# Nanobody substitutions at the surface of staphylococcal VraC

The target was the Staphylococcus protein VraC, possibly represented here by a single domain.

Target sequence: MERYLKDGHEVREVIFNDKEVDIYNQLFGDELTNTVPPLMCAKLWPEFTLFQEFTENEILLKETEVTQIQPLSVNEYYLAHMYIVGCKKVRQYMKYIVKLEINKNKYKCISITQTFLECI

Starting nanobody (VHH) sequence: EVQLVESGGGVVQPGGSLRLSCAASGFTGNFDTMYWYRQAAGIERELIASISLGGNAYYVDSVKGRFTISRDNSENTMYLQMNSLRAEDTGLYYCAAMYWDLFGVLKKYWGQGTLVTVSS

Predicted complex (target, then binder):
Amino acid sequence: MERYLKDGHEVREVIFNDKEVDIYNQLFGDELTNTVPPLMCAKLWPEFTLFQEFTENEILLKETEVTQIQPLSVNEYYLAHMYIVGCKKVRQYMKYIVKLEINKNKYKCISITQTFLECI
Amino acid sequence: EVQLVESGGGVVQPGGSLRLSCAASGFTGNFDTMYWYRQAAGIERELIASISLGGNAYYVDSVKGRFTISRDNSENTMYLQMNSLRAEDTGLYYCAAMYWDLFGVLKKYWGQGTLVTVSS
């Protein structure tokens, strides 16, 4: 794949606009704000081509860890880094551990680590 | 039953234009990311463009500057404007979409494809 780095790493420029954040907040009954809810950043996975490699089958979310260092602003561009931290066969499943880091310039803003299971 | 139906394929001469449409039915919400894939004879299906719920577009290098992806969330429809078509753009064009509620199973839906032939 042309966009992948050798270490299972992909970088994309991302933006969360008003419509996306409003739809998310309405689903969870939250008040509208100018900041992006931290867990909403996990909606970025489908935008990564590296992530698409294991979406041919249904995948199940098992674990999530979120760290917010600085809030993300709506309508601002950020750099989102996807890393494949681990990939391991466990019985009839493939277990993927993936990490998302969202940065503004040199600042790390949000870090998300999620564990997915794919039935093989 | 969720269905994605592509339309707009056809025969066109080199340098010509086509506009593909992908209409969704059986789904009462908005997909997260929607995709156009292309499959030439004897080659695996390849991603060529994607667009997020918020309108963030991505293109592979071979179509960047020539193709424009867009979506109308109110109609659950996605489009691909293809300009300056070349013989190598010939293939079956598939619409795909992902939906994920951030908690359960991530699902990917596929259309059946629309044929684009670029020949003199």
């Amino acid at each position: 794949m042309e966009r992948y780095l050798k270490d299972g790493h992909e970088v994309r420029e991302v933006i969360f606009n008003d419509k996306e954040v409003d739809i998310y907040n309405q689903l969870f009954g939250d008040e509208l704000t100018n900041t992006v809810p931290p867990l909403m950043c996990a909606k970025l996975w489908p935008e990564f081509t590296l992530f698409q490699e294991f979406t041919e089958n249904e995948i199940l979310l098992k674990e999530t860890e979120v760290t917010q260092i600085q809030p993300l602003s709506v309508n601002e561009y950020y750099l989102a880094h996807m890393y494949i931290v681990g990939c391991k066969k466990v019985r009839q499943y493939m277990k993927y551990i993936v990490k998302l880091e969202i940065n503004k310039n040199k600042y790390k803003c949000i870090s998300i680590t999620q564990t997915f299971l794919e039935c093989i | 039953e969720v269905q994605l139906v592509e339309s707009g394929g056809g025969v066109v001469q080199p340098g010509g234009s086509l506009r593909l449409s992908c209409a969704a039915s059986g789904f009462t919400g908005n997909f997260d990311t929607m995709y156009w894939y292309r499959q030439a004879a004897g080659i695996e299906r390849e991603l060529i463009a994607s667009i997020s719920l918020g309108g963030n577009a991505y293109y592979v290098d071979s179509v960047k500057g020539r193709f424009t992806i867009s979506r109308d969330n109110s109609e659950n429809t996605m489009y691909l404007q293809m300009n300056s078509l070349r013989a190598e753009d010939t293939g079956l064009y598939y619409c795909a979409a992902m939906y994920w509620d951030l908690f359960g199973v991530l699902k990917k839906y596929w259309g059946q494809g629309t044929l684009v032939t670029v020949s003199s």

The site centred on a largely helical stretch of VraC from Ala42 to Gln52. It also took in target residues Arg12 to Glu20, the loop and strand from Thr55 to Leu61, and Phe116. All complexes described here were computed models, and the binding outcomes were predicted from them rather than measured.

Each step made substitutions in the incumbent, the best binder up to that point, and was compared with it. Numbering is sequential along each chain and does not follow an antibody scheme.

## 1. Asn30 to Ile, Leu102 to Pro, Lys107 to Arg

Changing Asn30 to Ile, Leu102 to Pro and Lys107 to Arg was predicted to weaken binding, so the starting design remained the incumbent. In CDR3, Leu102 had rested against target Tyr24, Leu39, Ala42 and Lys43, and binder Lys107 against target Glu58, while Asn30 in CDR1 had no stable partner. The variant could not be placed reliably. Proline may have distorted CDR3, but its effect was not isolated.

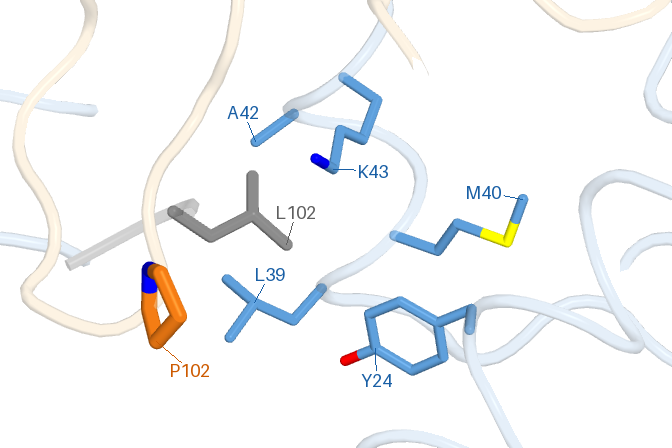
Leu102 to Pro, overlaid on the earlier pose, with the old side chain gray, the new one orange, and target Tyr24, Leu39, Ala42 and Lys43 blue. The close-ups each come from a single predicted structure, whose polar contacts are dashed; the text follows the consensus of the predictions, so the two can differ.

## 2. Ala57 to Thr, Lys107 to Arg

With Ala57 to Thr and Lys107 to Arg, the modelled interaction got weaker. Ala57 in CDR2 had made no lasting contact, whereas binder Lys107 had lain against target Glu58. Again the pose was uncertain. Arginine was common to both variants, hinting that it suited this position poorly despite keeping the positive charge.

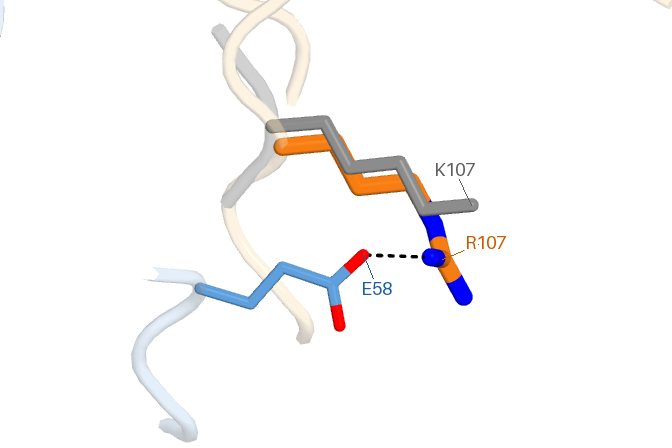
Lys107 to Arg beside target Glu58.

## 3. Gly54 to Ser, Phe103 to Gly

Gly54 to Ser and Phe103 to Gly were together predicted to strengthen binding, and both were carried forward. The backbone of binder Gly54 had hydrogen-bonded to target Asn17 and Glu20, while serine only grazed the latter. Binder Phe103 gave up its packing against target Phe28 and Leu39, leaving a glycine that just reached target Leu61.

Those local losses did not explain the gain. Compensation may have come from the framework, where binder Arg45 formed a salt bridge with target Glu56 and binder Leu47 met target Thr49.

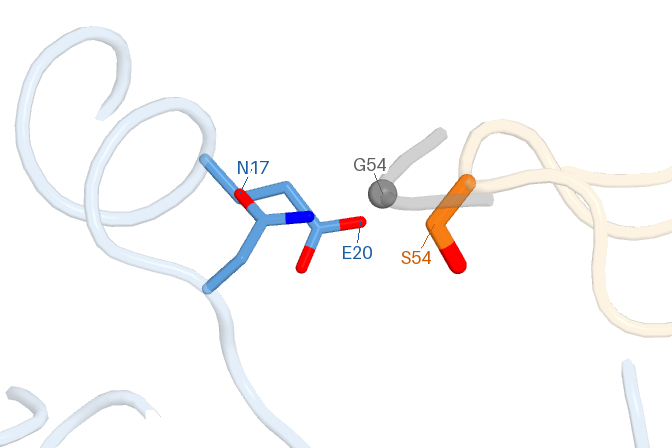
Gly54 to Ser with target Asn17 and Glu20.

## 4. Thr33 to Ala, Tyr99 to Ser, Leu102 to Pro

The modelled interaction got much weaker on changing Thr33 to Ala, Tyr99 to Ser and Leu102 to Pro. Binder Thr33 had contacted target Pro46, binder Leu102 had leaned on target Tyr24, Ala42 and Lys43, and binder Tyr99 had lacked a steady partner. No dependable pose emerged. As in step 1, proline was a plausible cause, since it restricts the backbone and removes an amide hydrogen.

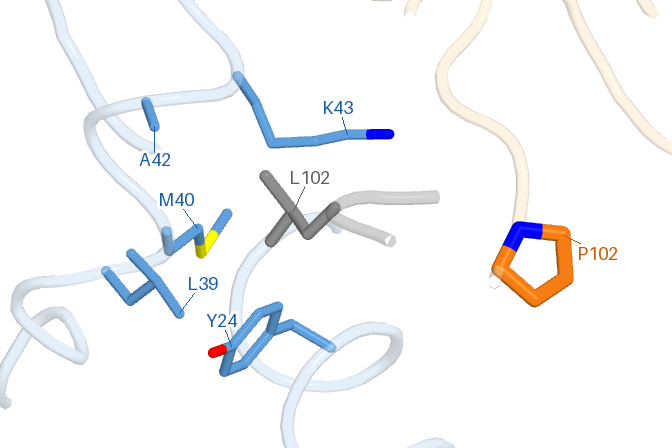
Leu102 to Pro, overlaid on the earlier pose, near target Tyr24, Ala42 and Lys43.

## 5. Thr33 to Val, Ser52 to Gly, Ala57 to Thr

Combining Thr33 to Val, Ser52 to Gly and Ala57 to Thr was predicted to strengthen binding, and this variant became the incumbent. Binder Val33, with a methyl in place of threonine's hydroxyl, kept target Pro46 and added Glu47, a contact that binder position 52 largely gave up. The backbone of binder Thr57 gained a hydrogen bond to target Arg12.

The pose shifted too. Binder Leu53 reached target Glu20, and binder Ser54 met target Phe16 and bonded to the backbone of target Asn17, while the framework contacts gained in step 3 disappeared. The substitutions may jointly have seated CDR2 better.

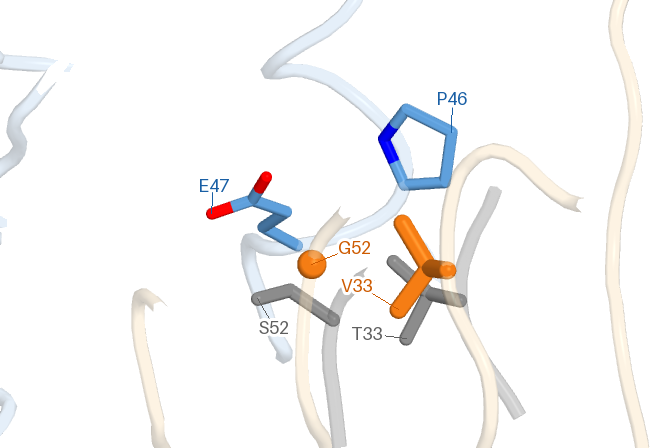
Thr33 to Val and Ser52 to Gly beside target Pro46 and Glu47.

## 6. Asn56 to Leu, Leu106 to Met

Asn56 to Leu with Leu106 to Met made the modelled interaction weaker. Binder Asn56 had touched target Val14 and hydrogen-bonded to target Glu47 and the Ile15 backbone. Leucine, similar in size but nonpolar, only brushed that surface. Binder Met106 retained target Phe51 and Ile59, exchanging target Thr55 for Phe116. The lost polar contacts seemed the likelier cost, especially as neighbouring CDR2 residues also loosened.

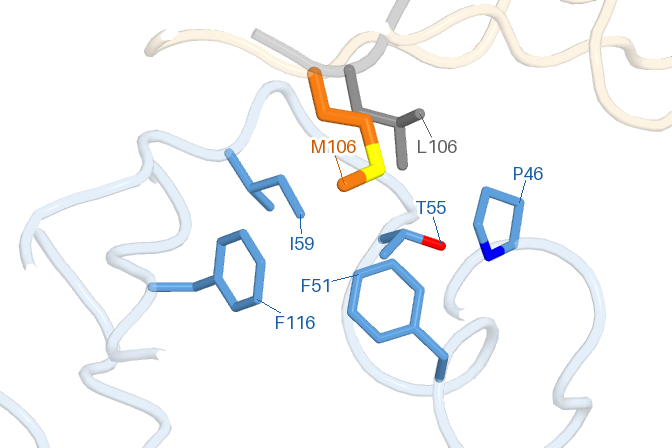
Leu106 to Met among target Phe51, Thr55, Ile59 and Phe116.

## 7. Met98 to Ala, Tyr99 to Ser

After Met98 to Ala and Tyr99 to Ser, the modelled interaction got stronger, and both substitutions were kept. Binder Met98 had packed against target Pro46 and Thr55, whereas alanine scarcely reached the proline. Binder position 99 had no stable contact before or after.

Elsewhere, binder Lys108 gained hydrogen bonds to target Thr55 and binder Asp32 settled against target Lys43, although binder Asn56 lost its bond to target Glu47. Less bulk early in CDR3 may have let other residues fit more closely.

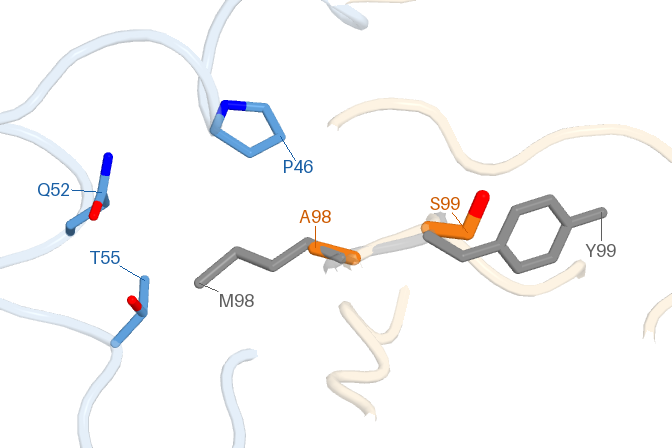
Met98 to Ala and Tyr99 to Ser with target Pro46, Gln52 and Thr55.

## 8. Leu53 to Ile, Asn56 to Arg

Leu53 to Ile and Asn56 to Arg were predicted to weaken binding greatly. Binder Ile53 lost leucine's contact with target Glu20. Binder Arg56 kept the contacts with target Val14 and Ile15, reached target Leu44, and formed salt bridges with target Glu20 and Glu47. These richer contacts did not account for the outcome. Possibly the cost of ordering and desolvating arginine outweighed them, or the branching of isoleucine disturbed the loop.

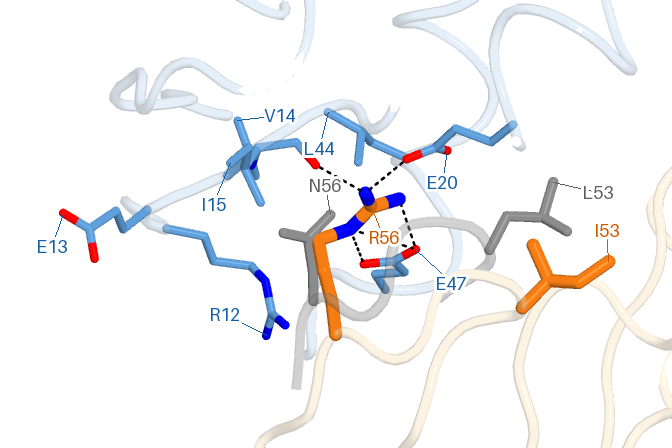
Asn56 to Arg and Leu53 to Ile near target Val14, Ile15, Glu20, Leu44 and Glu47.

## 9. Val33 to Asn, Gly104 to Ile

A much weaker modelled interaction followed Val33 to Asn and Gly104 to Ile. Binder Asn33 preserved valine's packing against target Pro46 and Glu47 and added a bond to the proline's backbone. Binder Ile104 kept the main-chain bond to target Leu61 and also touched target Leu60. The contacts left the decline unexplained, though burying a polar amide or straining a backbone suited to glycine could have contributed.

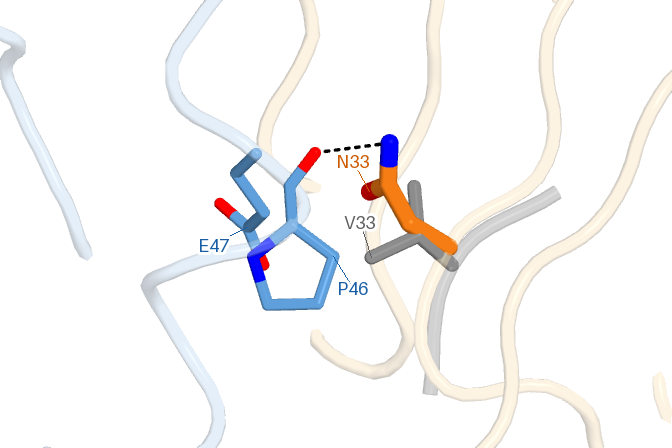
Val33 to Asn next to target Pro46 and Glu47.

## 10. Asn56 to Glu, Leu106 to Ile

Changing Asn56 to Glu and Leu106 to Ile was predicted to weaken binding sharply. Binder Asn56 had bonded to the backbone of target Ile15, and binder Leu106 had nestled against target Pro46, Thr55 and Ile59. No trustworthy pose showed what replaced these contacts. Glutamate may have been repelled by target Glu20 and Glu47, while isoleucine, branching closer to the backbone, may have hindered main-chain pairing with target Ile59.

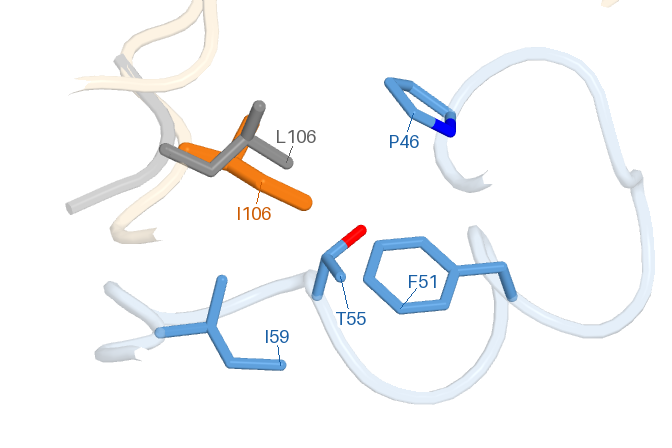
Leu106 to Ile, overlaid on the earlier pose, among target Pro46, Phe51, Thr55 and Ile59.

## 11. Leu53 to Gln, Trp100 to Val

The modelled interaction got weaker with Leu53 to Gln and Trp100 to Val. Binder Trp100 had spanned a hydrophobic patch of target Trp45, Phe51, Ile59 and Phe116, of which valine reached only Trp45. Binder Gln53 merely skimmed target Glu20, where leucine had packed, and target Glu47. Valine was probably too small to replace the indole ring, although either substitution could have contributed.

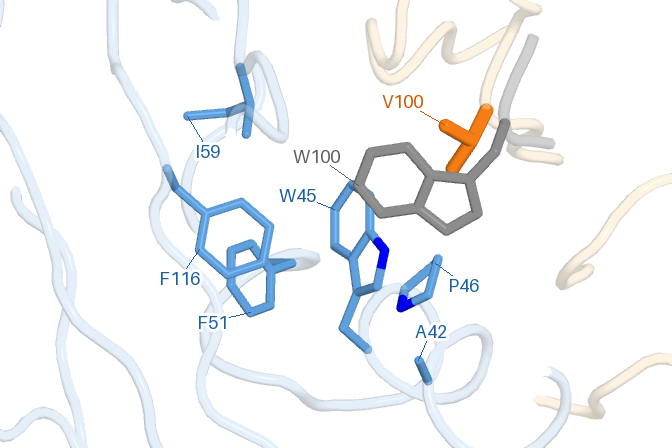
Trp100 to Val with target Trp45, Phe51, Ile59 and Phe116.

## 12. Val33 to Ala, Thr57 to Ala, Val105 to Ile

Together, Val33 to Ala, Thr57 to Ala and Val105 to Ile were predicted to weaken binding. Binder Ala33 held target Pro46 but lost Glu47, and binder Ala57 no longer hydrogen-bonded to target Arg12. Binder Ile105 lay against target Glu58 as valine had, which pointed to the alanines as the likelier cause.

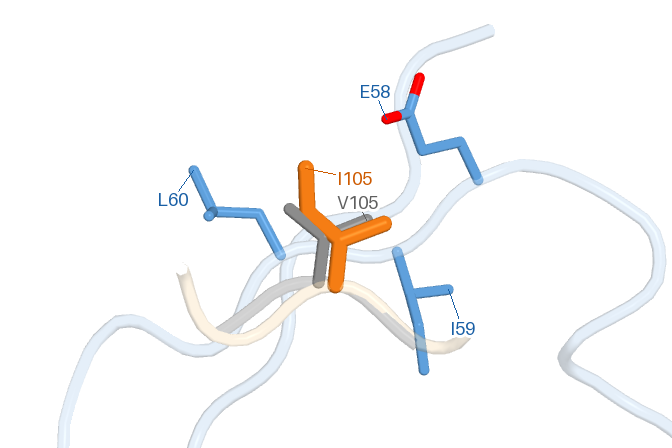
Val105 to Ile alongside target Glu58, Ile59 and Leu60.

## 13. Thr57 to Ala, Ala98 to Met

Reverting Thr57 to Ala and Ala98 to Met left the modelled interaction weaker. Binder Met98 recovered target Pro46 and Thr55, but binder Trp100 lost target Trp45, and binder position 57 again released target Arg12. Methionine may have crowded the tryptophan, though this step could not separate that from the loss in CDR2.

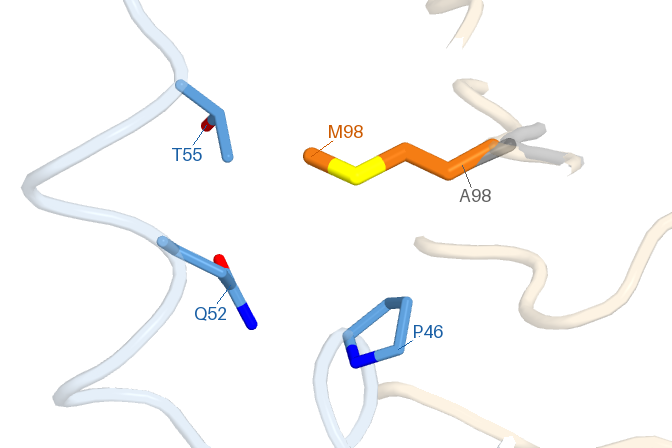
Ala98 to Met near target Pro46, Gln52 and Thr55.

## 14. Ser54 to Tyr, Gly103 to Pro

Ser54 to Tyr, paired with Gly103 to Pro, was predicted to weaken binding. Binder Ser54 had fitted against target Ile15, Phe16 and Asn17. Tyrosine extended to target Glu20, Met40 and Leu44, and a bond to the target's Met40 backbone replaced the one to its Asn17 backbone. Binder position 103 only grazed target Leu60 either way, but binder Lys108 lost its bond to the target's Thr55 backbone. The contacts did not show whether bulk in CDR2 or stiffness in CDR3 mattered more.

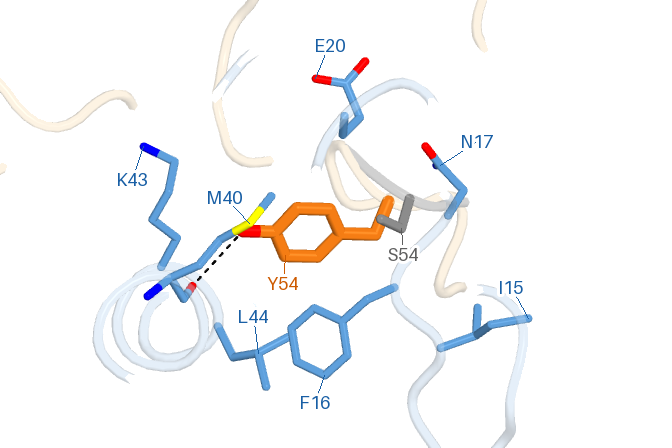
Ser54 to Tyr amid target Phe16, Asn17, Glu20, Met40 and Leu44.

## 15. Tyr35 to Ser, Gly104 to Met

On changing Tyr35 to Ser and Gly104 to Met, the modelled interaction got weaker. Binder Tyr35 had bonded to the backbone of target Pro46 and rested on target Gln52, and serine appeared too short to do either well. Binder Met104 kept the main-chain bond to target Leu61 and added contact with target Leu60. As in step 9, that added packing came with no overall gain.

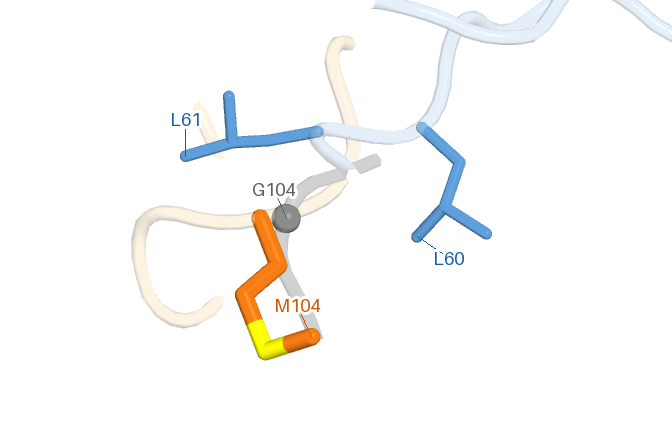
Gly104 to Met beside target Leu60 and Leu61.

## 16. Val33 to Thr, Ser54 to Gly, Thr57 to Ala

Returning Val33 to Thr, Ser54 to Gly and Thr57 to Ala was predicted to weaken binding substantially. Binder Thr33 still met target Pro46 and Glu47. Binder Gly54 offered a backbone bond to target Asn17 but none of serine's packing, and binder Ala57 lost target Arg12. Loosening CDR2 at both positions plausibly explained the size of the drop.

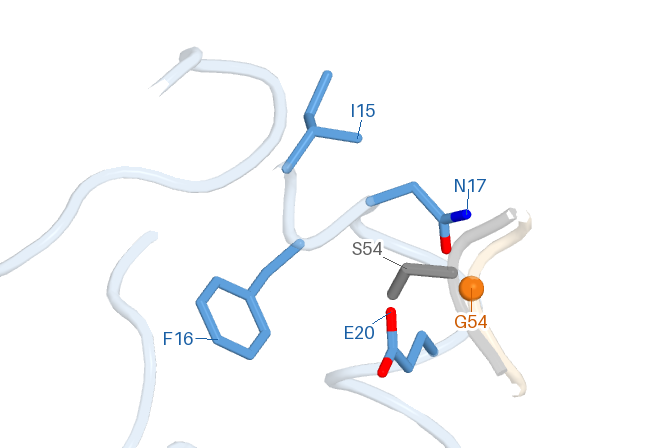
Ser54 to Gly with target Ile15, Phe16, Asn17 and Glu20.

## 17. Leu53 to Tyr, Thr57 to Val

Leu53 to Tyr and Thr57 to Val gave a weaker modelled interaction. Binder Tyr53 kept contact with target Glu20, but binder Val57 lost the backbone bond to target Arg12. Since valine matches threonine in shape, the hydroxyl may have helped position the loop. Bonds from binder Asn73 to target Glu20 and from binder Leu106 to target Ile59 also disappeared.

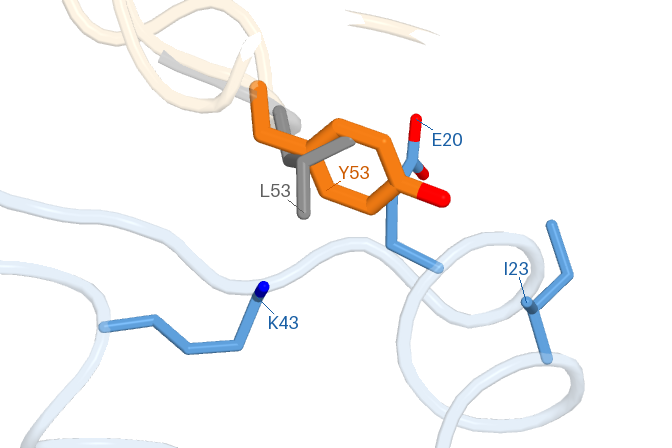
Leu53 to Tyr near target Glu20, Ile23 and Lys43.

## 18. Ser54 to Asn, Val105 to Ile

Ser54 to Asn and Val105 to Ile left predicted binding essentially unchanged, and the incumbent stayed. Like serine, binder Asn54 touched target Phe16 and bonded to the backbone of target Asn17. Binder Ile105 preserved valine's contact with target Glu58. Both appeared to be tolerated as chemically similar replacements.

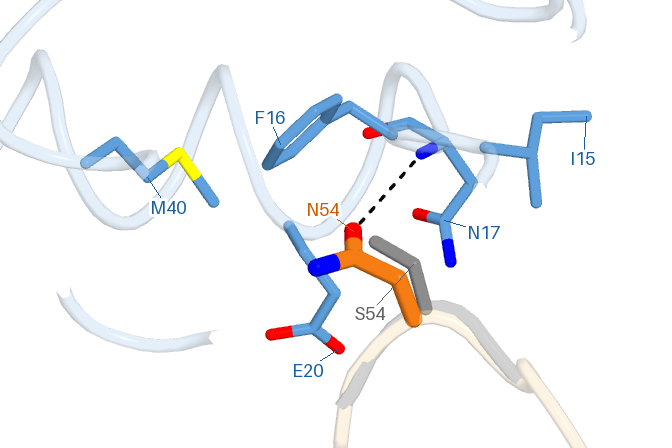
Ser54 to Asn beside target Phe16, Asn17 and Glu20.

## The final design and what VraC favored

The best design came from step 7. It carried Thr33 to Val, Ser52 to Gly, Gly54 to Ser, Ala57 to Thr, Met98 to Ala, Tyr99 to Ser and Phe103 to Gly. Its interface was confidently modelled, and it was predicted to bind much more strongly than the starting design.

Final sequence: EVQLVESGGGVVQPGGSLRLSCAASGFTGNFDVMYWYRQAAGIERELIASIGLSGNTYYVDSVKGRFTISRDNSENTMYLQMNSLRAEDTGLYYCAAASWDLGGVLKKYWGQGTLVTVSS

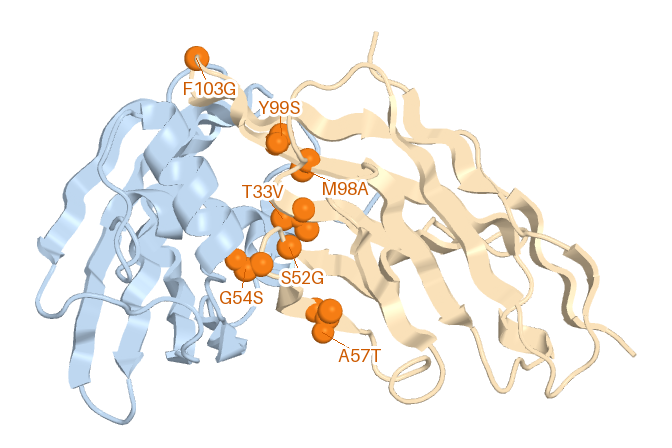
The final complex, with VraC pale blue, the binder pale orange, and side chains that differ from the start as orange spheres.

Because substitutions always came in groups, preferences at single positions remained inferences. In CDR3, the predictions favored a large aromatic, Trp100, against target Trp45, Phe51, Ile59 and Phe116. Binder Gly104 and Leu106 paired with the backbones of target Leu61 and Ile59, binder Lys107 formed a salt bridge with target Glu58, and binder Lys108 bonded to target Thr55. Small residues were preferred at binder positions 98, 99 and 103.

At the centre, the favored arrangement had binder Val33 and Tyr35 around target Pro46, acidic binder Asp32 opposite target Lys43, and binder Tyr37 bonded to target Gln52. In CDR2, it combined Gly52 and Leu53 with compact polar residues: serine or asparagine at 54, asparagine at 56 and threonine at 57, which hydrogen-bonded to target Asn17, Ile15 and Arg12 respectively.

The predictions disfavored binders with proline at 102, arginine at 107, a charged or hydrophobic replacement at 56, bulk at 54 or 104, or small residues in place of Tyr35 and Trp100. They generally favored keeping the backbone hydrogen bonds and aromatic packing over adding contacts with larger side chains.